Mutations at the interface of a nanobody with a plasmid stabilization system protein

The starting design was a 113-residue nanobody (VHH) directed at a plasmid stabilization system protein from Planctomycetaceae. All structures and binding effects described here were inferred by computation, and none was observed experimentally. Residues are numbered sequentially along each chain, not by an antibody scheme.

Target sequence: MKYPIEYTEPAKNDIEEAVRWWRDHRSPAEASKWLAEIEIKINKTLSSDPERLPLAPESDLSPYGLRQLMFGLGRRLTHRIVFTIRDGKVFILRVRHAARKDLTQDDLN

Starting nanobody: EVQLVESGGGVVQPGGSLRLSCVASRITSNLWLMAWYRQTPGNQRDWLATILGTDITDYADSVKGRFTVSRDNAKNTVYLQMNSLRPEDTALYYCRDGLNDYWGQGTLVTVSS

This is the structural model for those sequences.
């Protein structure tokens, strides 16, 4: 079964900021590659069996729990994709650089 | 579930222009990350253009400068403006919702002299 995937506005903004960062500080080609690869990772991993992914450290901020998927180009995992599962859908809540602090409730609003 | 419907294809002479439309059938559909592809018989679908958010666009080298992708959220529509068309642009054109990997049925563009 395929789970529909929805992105919150904060998650969309996180991805846009990352793409602009790659474009401005590396290259347009690397930005396009990062976007294409994170899209593929999310769709392949989270559309079919999202419940296999581990709970996020801050999972208690949501009554449905929070899970995470680590992502990066090559071997270095640079980003956390924080998501929840409710009503048969996957909601992508944030896409954060892995070195950033744990989410707070305000980060989820 | 999202249904995508492409339209605007047709027959045009070299150097001509067409505007393709991709209409999402559900009001809650996510047009945030959309892309255009094209396909000739016996070949893989070729990526052409991507639009992310409000103003982030990217294009394949083969169409850069000739094609422009845009979005009208009020109409749940993504457009591909194709200028300076060439015979090698003849193909079946698809839009794709990249977040959920949904594809339209395609619209045929024929560029013939």
């Amino acid at each position: 079964m395929k789970y529909p995937i929805e992105y919150t506005e904060p998650a969309k903004n996180d991805i846009e900021e990352a793409v602009r960062w790659w474009r401005d500080h590396r290259s347009p080609a690397e930005a396009s590659k990062w976007l294409a690869e994170i899209e593929i990772k999310i769709n392949k991993t989270l559309s079919s069996d999202p419940e296999r992914l581990p709970l996020a450290p801050e999972s208690d901020l949501s009554p449905y729990g929070l899970r995470q998927l680590m992502f990066g180009l090559g071997r270095r995992l640079t980003h956390r994709i924080v998501f929840t599962i409710r009503d048969g859908k996957v909601f992508i809540l944030r896409v954060r650089h892995a070195a950033r602090k744990d989410l707070t409730q305000d980060d989820l609003n | 579930e999202v249904q995508l419907v492409e339209s605007g294809g047709g027959v045009v002479q070299p150097g001509g222009s067409l505007r393709l439309s991709c209409v999402a059938s559900r009001i809650t559909s996510n047009l945030w990350l959309m892309a255009w592809y094209r396909q000739t018989p016996g070949n893989q679908r070729d990526w052409l253009a991507t639009i992310l958010g409000t103003d982030i666009t990217d294009y394949a080298d083969s169409v850069k400068g000739r094609f422009t992708v845009s979005r009208d959220n009020a109409k749940n529509t993504v457009y591909l403006q194709m200028n300076s068309l060439r015979p090698e642009d003849t193909a079946l054109y698809y839009c794709r919702d990249g977040l959920n990997d949904y594809w339209g049925q395609g619209t045929l563009v024929t560029v013939s002299s």

The nanobody sat on a largely helical face of the target. In CDR1, W32 lay against target Y7, K12, I15 and E16 and hydrogen-bonded to E16, while L33 met target L35 and E39. In CDR2, L52 and I56 shared target E16 and V19, and D58 hydrogen-bonded to target S32. In CDR3, R96 formed a salt bridge with target E39, L99 rested on target Y7, and N100 bonded to the backbone of target I5. All mutations were in the nanobody.

1. S29F with W32Y gave a far poorer predicted binder than the starting design. The variant could not be placed reliably on the target. S29 had made no lasting contact, whereas W32 had spanned four target residues, a surface that the smaller tyrosine ring may have been unable to cover.

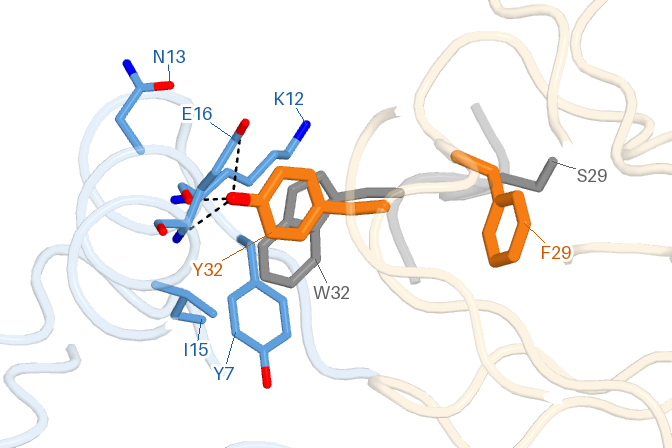
W32Y and S29F near target Y7, K12, I15 and E16, with old side chains in gray, new ones in orange and target residues in blue. The close-ups each come from a single predicted structure, whose polar contacts are dashed; the text goes by what most predictions agree on, which may be fewer bonds.

2. G53Q and I56N together made a much poorer predicted binder, with no dependable position on the target. Asparagine put a polar amide where I56 had lain against target E16, V19 and R20. Glutamine added bulk where G53 had only grazed target E16, so either mutation could have been responsible.

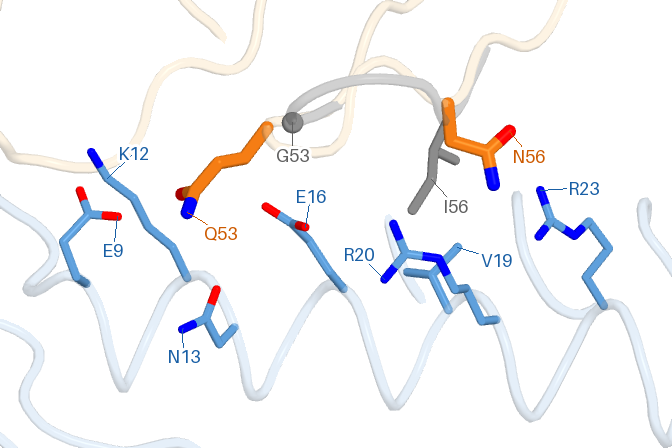
I56N and G53Q laid onto the earlier design's pose, near target E16, V19 and R20.

3. The variant carrying L33V and I56Y was a poorer predicted binder. Its placement was uncertain. Valine shortened the side chain that had reached target L35 and E39, and tyrosine set a large ring beside target V19, but their effects could not be separated.

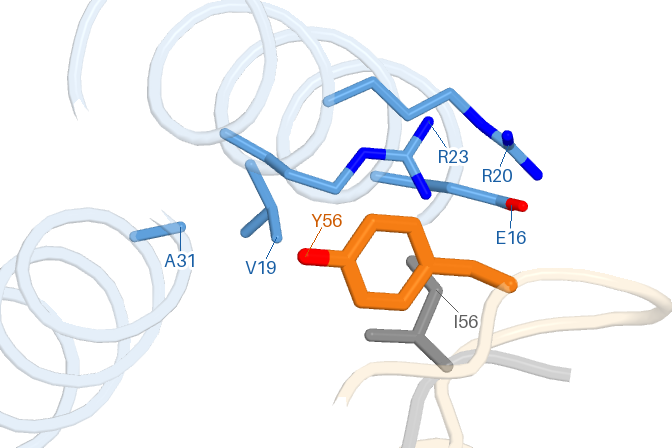
I56Y beside target E16, V19, R20 and R23.

4. Combining W32Y with G98R produced a poorer predicted binder, again without a settled binding mode. Besides replacing the tryptophan, this put a long, charged side chain on a glycine whose backbone had hydrogen-bonded to target N43. Arginine may have crowded the loop.

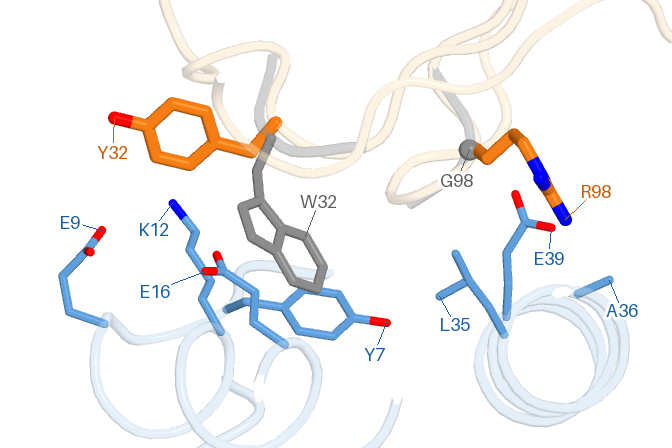
W32Y and G98R laid onto the earlier design's pose, near target Y7, K12, E16 and E39.

5. W32E, L52I and L99D yielded a far poorer predicted binder. No trustworthy complex emerged. Carboxylates replaced two hydrophobic side chains that had both touched target Y7, and E32 may also have been repelled by target E16. L52I was milder chemically, although it moved a branch point beside target V19 and L35.

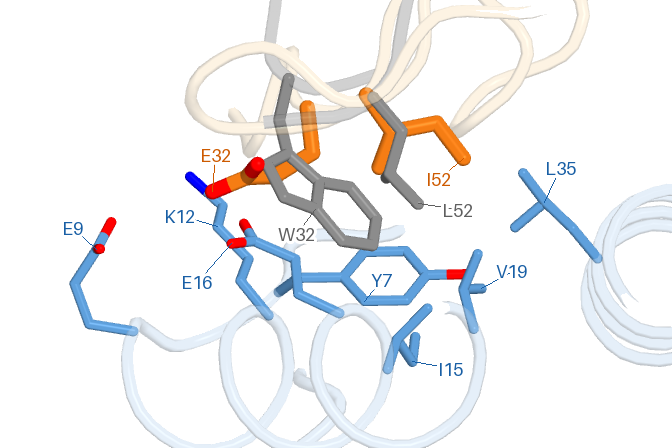
W32E and L52I laid onto the earlier design's pose, near target Y7, I15, E16, V19 and L35.

6. With L52R, I56F and G98S, the nanobody became a much poorer predicted binder and lacked a well-defined orientation. L52 had lain on the nonpolar target residues V19 and L35, where burying an arginine would probably be costly. The ring at 56 and the serine at 98 could not be judged individually.

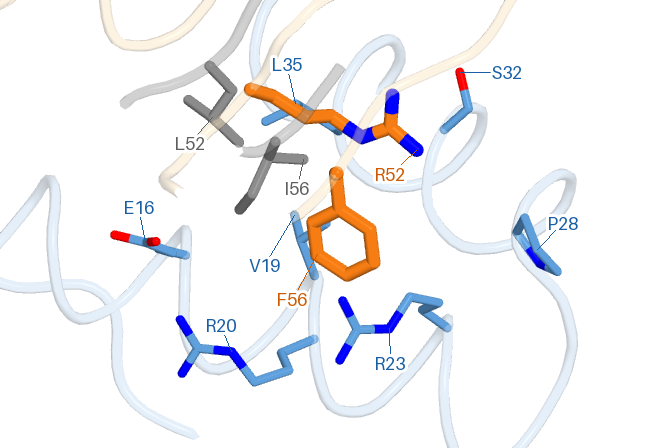
L52R and I56F among target E16, V19, R20 and L35.

7. L52F plus T57I resulted in a poorer predicted binder. The complex was too uncertain for new contacts to be assigned. T57 had not engaged the target steadily, so one plausible cause was that phenylalanine fitted the space between target E16, V19 and L35 less well than leucine.

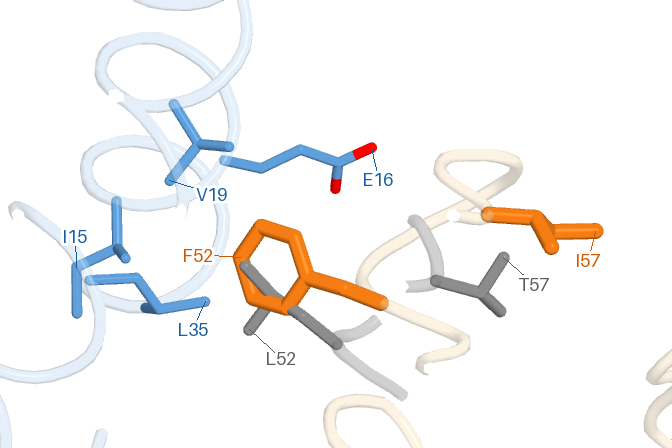
L52F and T57I with target I15, E16, V19 and L35.

8. A far poorer predicted binder came from L33Y, G53D and D55P. This variant also had no reliable placement. Tyrosine enlarged the residue facing target L35, aspartate brought negative charge near target E16, and proline restricted the CDR2 backbone near target R20. Any of these could have disturbed the fit.

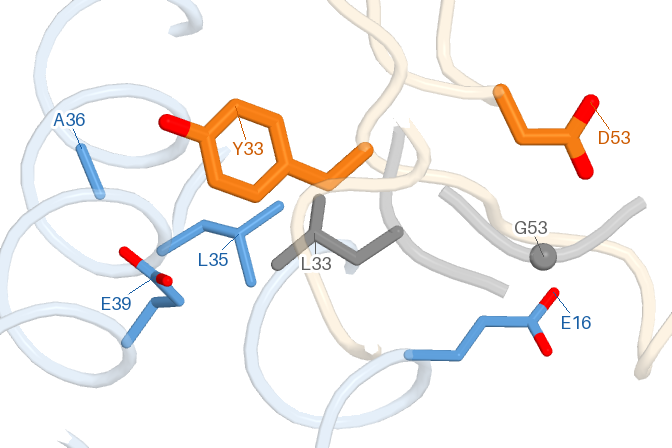
L33Y and G53D near target E16, L35 and E39.

9. G53L paired with L99K made a much poorer predicted binder, whose position remained unresolved. Lysine placed a charge where leucine had rested on target Y7, while the loss of G53 may have cost CDR2 room or flexibility.

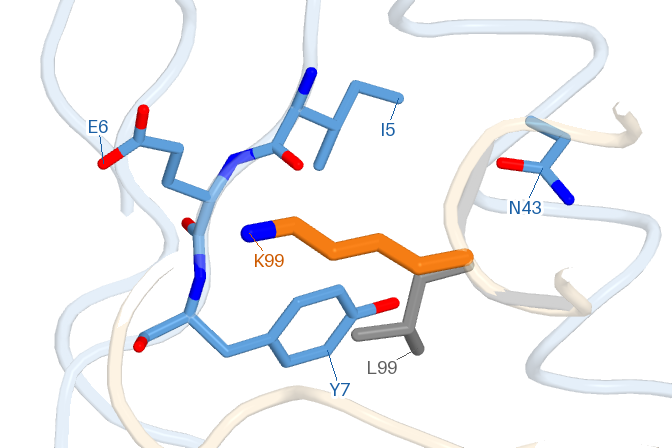
L99K laid onto the earlier design's pose, near target I5, Y7 and N43.

10. The combination of S29F, N30D and W32Y was a far poorer predicted binder, with no convincing docked structure. N30 had only brushed target K12. An aspartate there could in principle attract the lysine, but it did not rescue the two mutations from variant 1.

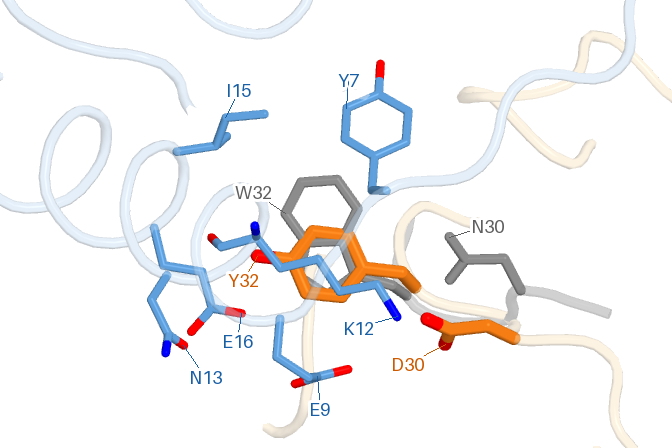
W32Y and N30D laid onto the earlier design's pose, near target Y7, K12 and E16.

11. I56V, N100A and D101P left the nanobody a much poorer predicted binder. Its binding mode was undetermined. Alanine removed the amide that could bond to the backbone of target I5, proline constrained CDR3, and valine offered less surface to target V19.

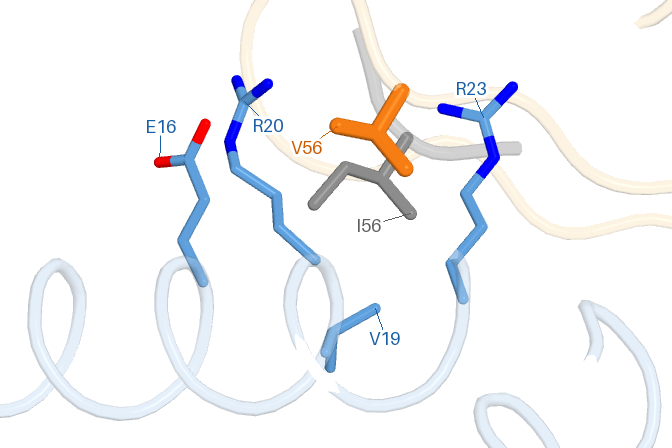
I56V beside target E16, V19, R20 and R23.

12. D58I with L99F gave a far better predicted binder. In place of the aspartate's hydrogen bond to target S32, I58 nestled against target R23, A31 and S32, and F99 kept the contact with target Y7. Framework W47 gained contacts with target P28 and S32, including a hydrogen bond to S32. Contacts of W32 with target Y7 and L52 with target L35 were lost, as was the bond from G98 to target N43. Broader nonpolar packing probably outweighed these losses, although neither mutation was tested alone. Both were carried forward in the best design so far.

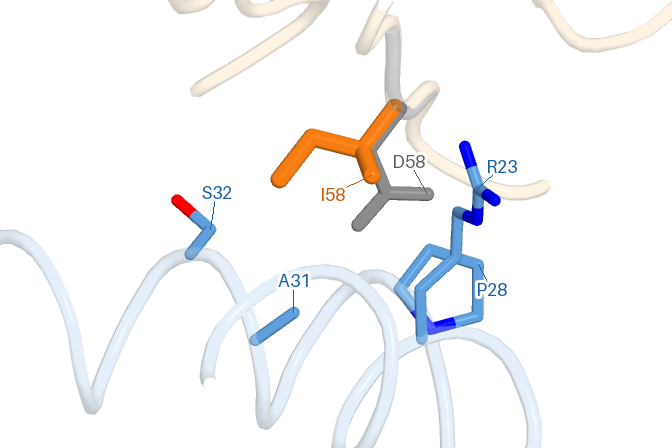
D58I with target R23, P28, A31 and S32, the old binder laid onto the new pose.

13. Adding I56L and Y59L made neither a better nor a poorer predicted binder. L56 reached target V19, which I56 no longer did, while position 59 still only skimmed target P28. The W47 hydrogen bond to target S32 and a salt bridge from D55 to target R20 disappeared, possibly offsetting the gain. The pair was not retained here.

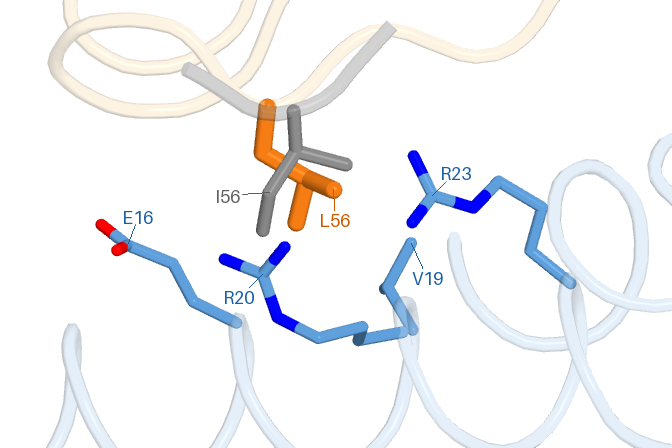
I56L against target E16, V19, R20 and R23.

14. L33I, together with I56L and Y59L, produced a better predicted binder than the best design so far. Comparison with variant 13 pointed to L33I as the deciding change in this background. I33 stayed on target L35 but no longer touched target E39. W32 regained target Y7, L52 regained target L35, and I58 reached target V19, suggesting that isoleucine let its neighbors seat more closely. The same two polar bonds were lost as in variant 13, and all three mutations were kept.

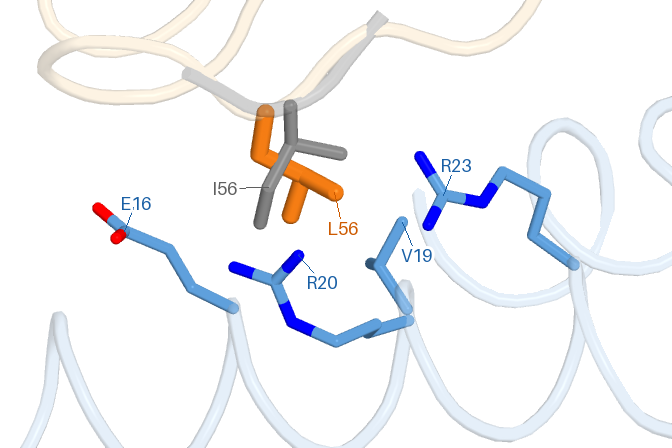
I56L with target E16, V19, R20 and R23.

15. Introducing I33V and G98S made a better predicted binder than variant 14. V33 had only slight contact with target L35, and S98, like the glycine, merely brushed target E39, so the contacts did not explain the gain. Both mutations were carried forward. Each had appeared in a poorer variant (3 and 6), but with different partners and in a different background.

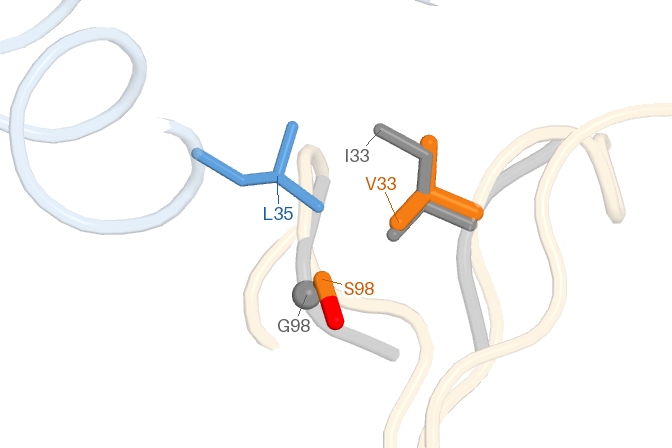
I33V and G98S shown with target L35.

16. N30V and W32Y turned the best design so far into a far poorer predicted binder. W32 had covered target Y7, K12 and I15 and hydrogen-bonded to target E16, whereas Y32 scarcely reached K12. Nanobody V30 and L31 moved onto target Y7, but I58 lost target R23 and F99 lost target L35. Loss of the indole was the likely cause, consistent with every other variant lacking it, although position 32 was never changed alone.

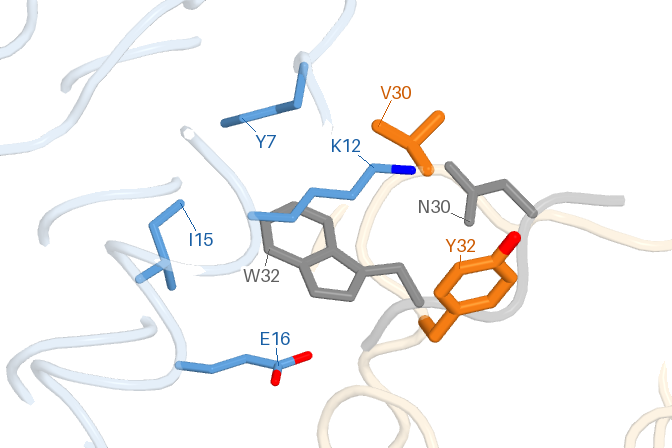
W32Y and N30V near target Y7, K12, I15 and E16.

17. With N30H and I58V, the variant was about as good a predicted binder as the best design so far. H30 made no lasting contact. V58 kept target R23 and met P28 while giving up V19, A31 and S32, suggesting some tolerance for a smaller branched residue. Neither mutation was retained.

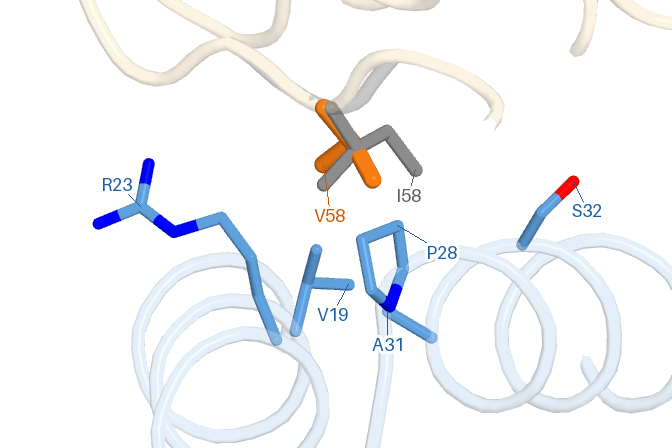
I58V among target V19, R23, P28, A31 and S32.

Variant 15 was the best design overall and a far better predicted binder than the start, with a confidently modelled interface. It carried L33V, I56L, D58I, Y59L, G98S and L99F.

Final nanobody: EVQLVESGGGVVQPGGSLRLSCVASRITSNLWVMAWYRQTPGNQRDWLATILGTDLTILADSVKGRFTVSRDNAKNTVYLQMNSLRPEDTALYYCRDSFNDYWGQGTLVTVSS

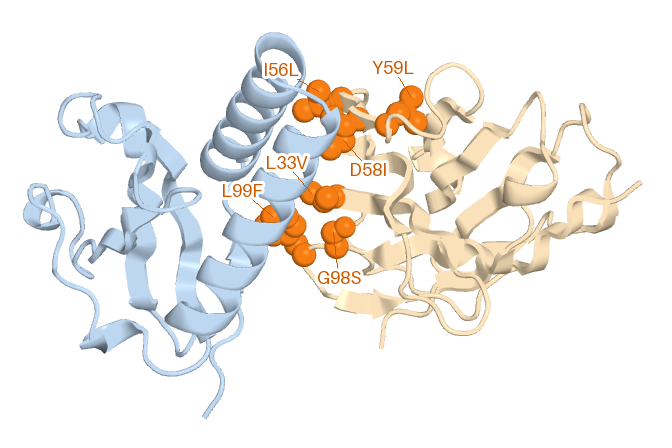
The whole final complex, with the target in pale blue, the nanobody in pale orange and side chains that differ from the start as orange spheres.

Against this target, the predictions favor mostly nonpolar packing with a few hydrogen bonds. They favor tryptophan at nanobody position 32, covering target Y7, K12 and I15 and bonding to E16, and phenylalanine at 99, spanning target Y7, L35 and E39. Leucines at 52 and 56 suit the surface around target E16 and V19. A branched aliphatic residue at 58 suits the patch around target R23, A31 and S32, flanked by W47 on target P28 and S32 and by a backbone bond from T57 to target R23. At 33, they favor a compact isoleucine or valine facing target L35.

The predictions argue against replacing W32 or L52, adding a side chain at G53, placing charge at 99, using aromatic or polar residues at 56, and putting proline at 55 or 101. These cautions are provisional, because each such mutation was tested only in combination with others.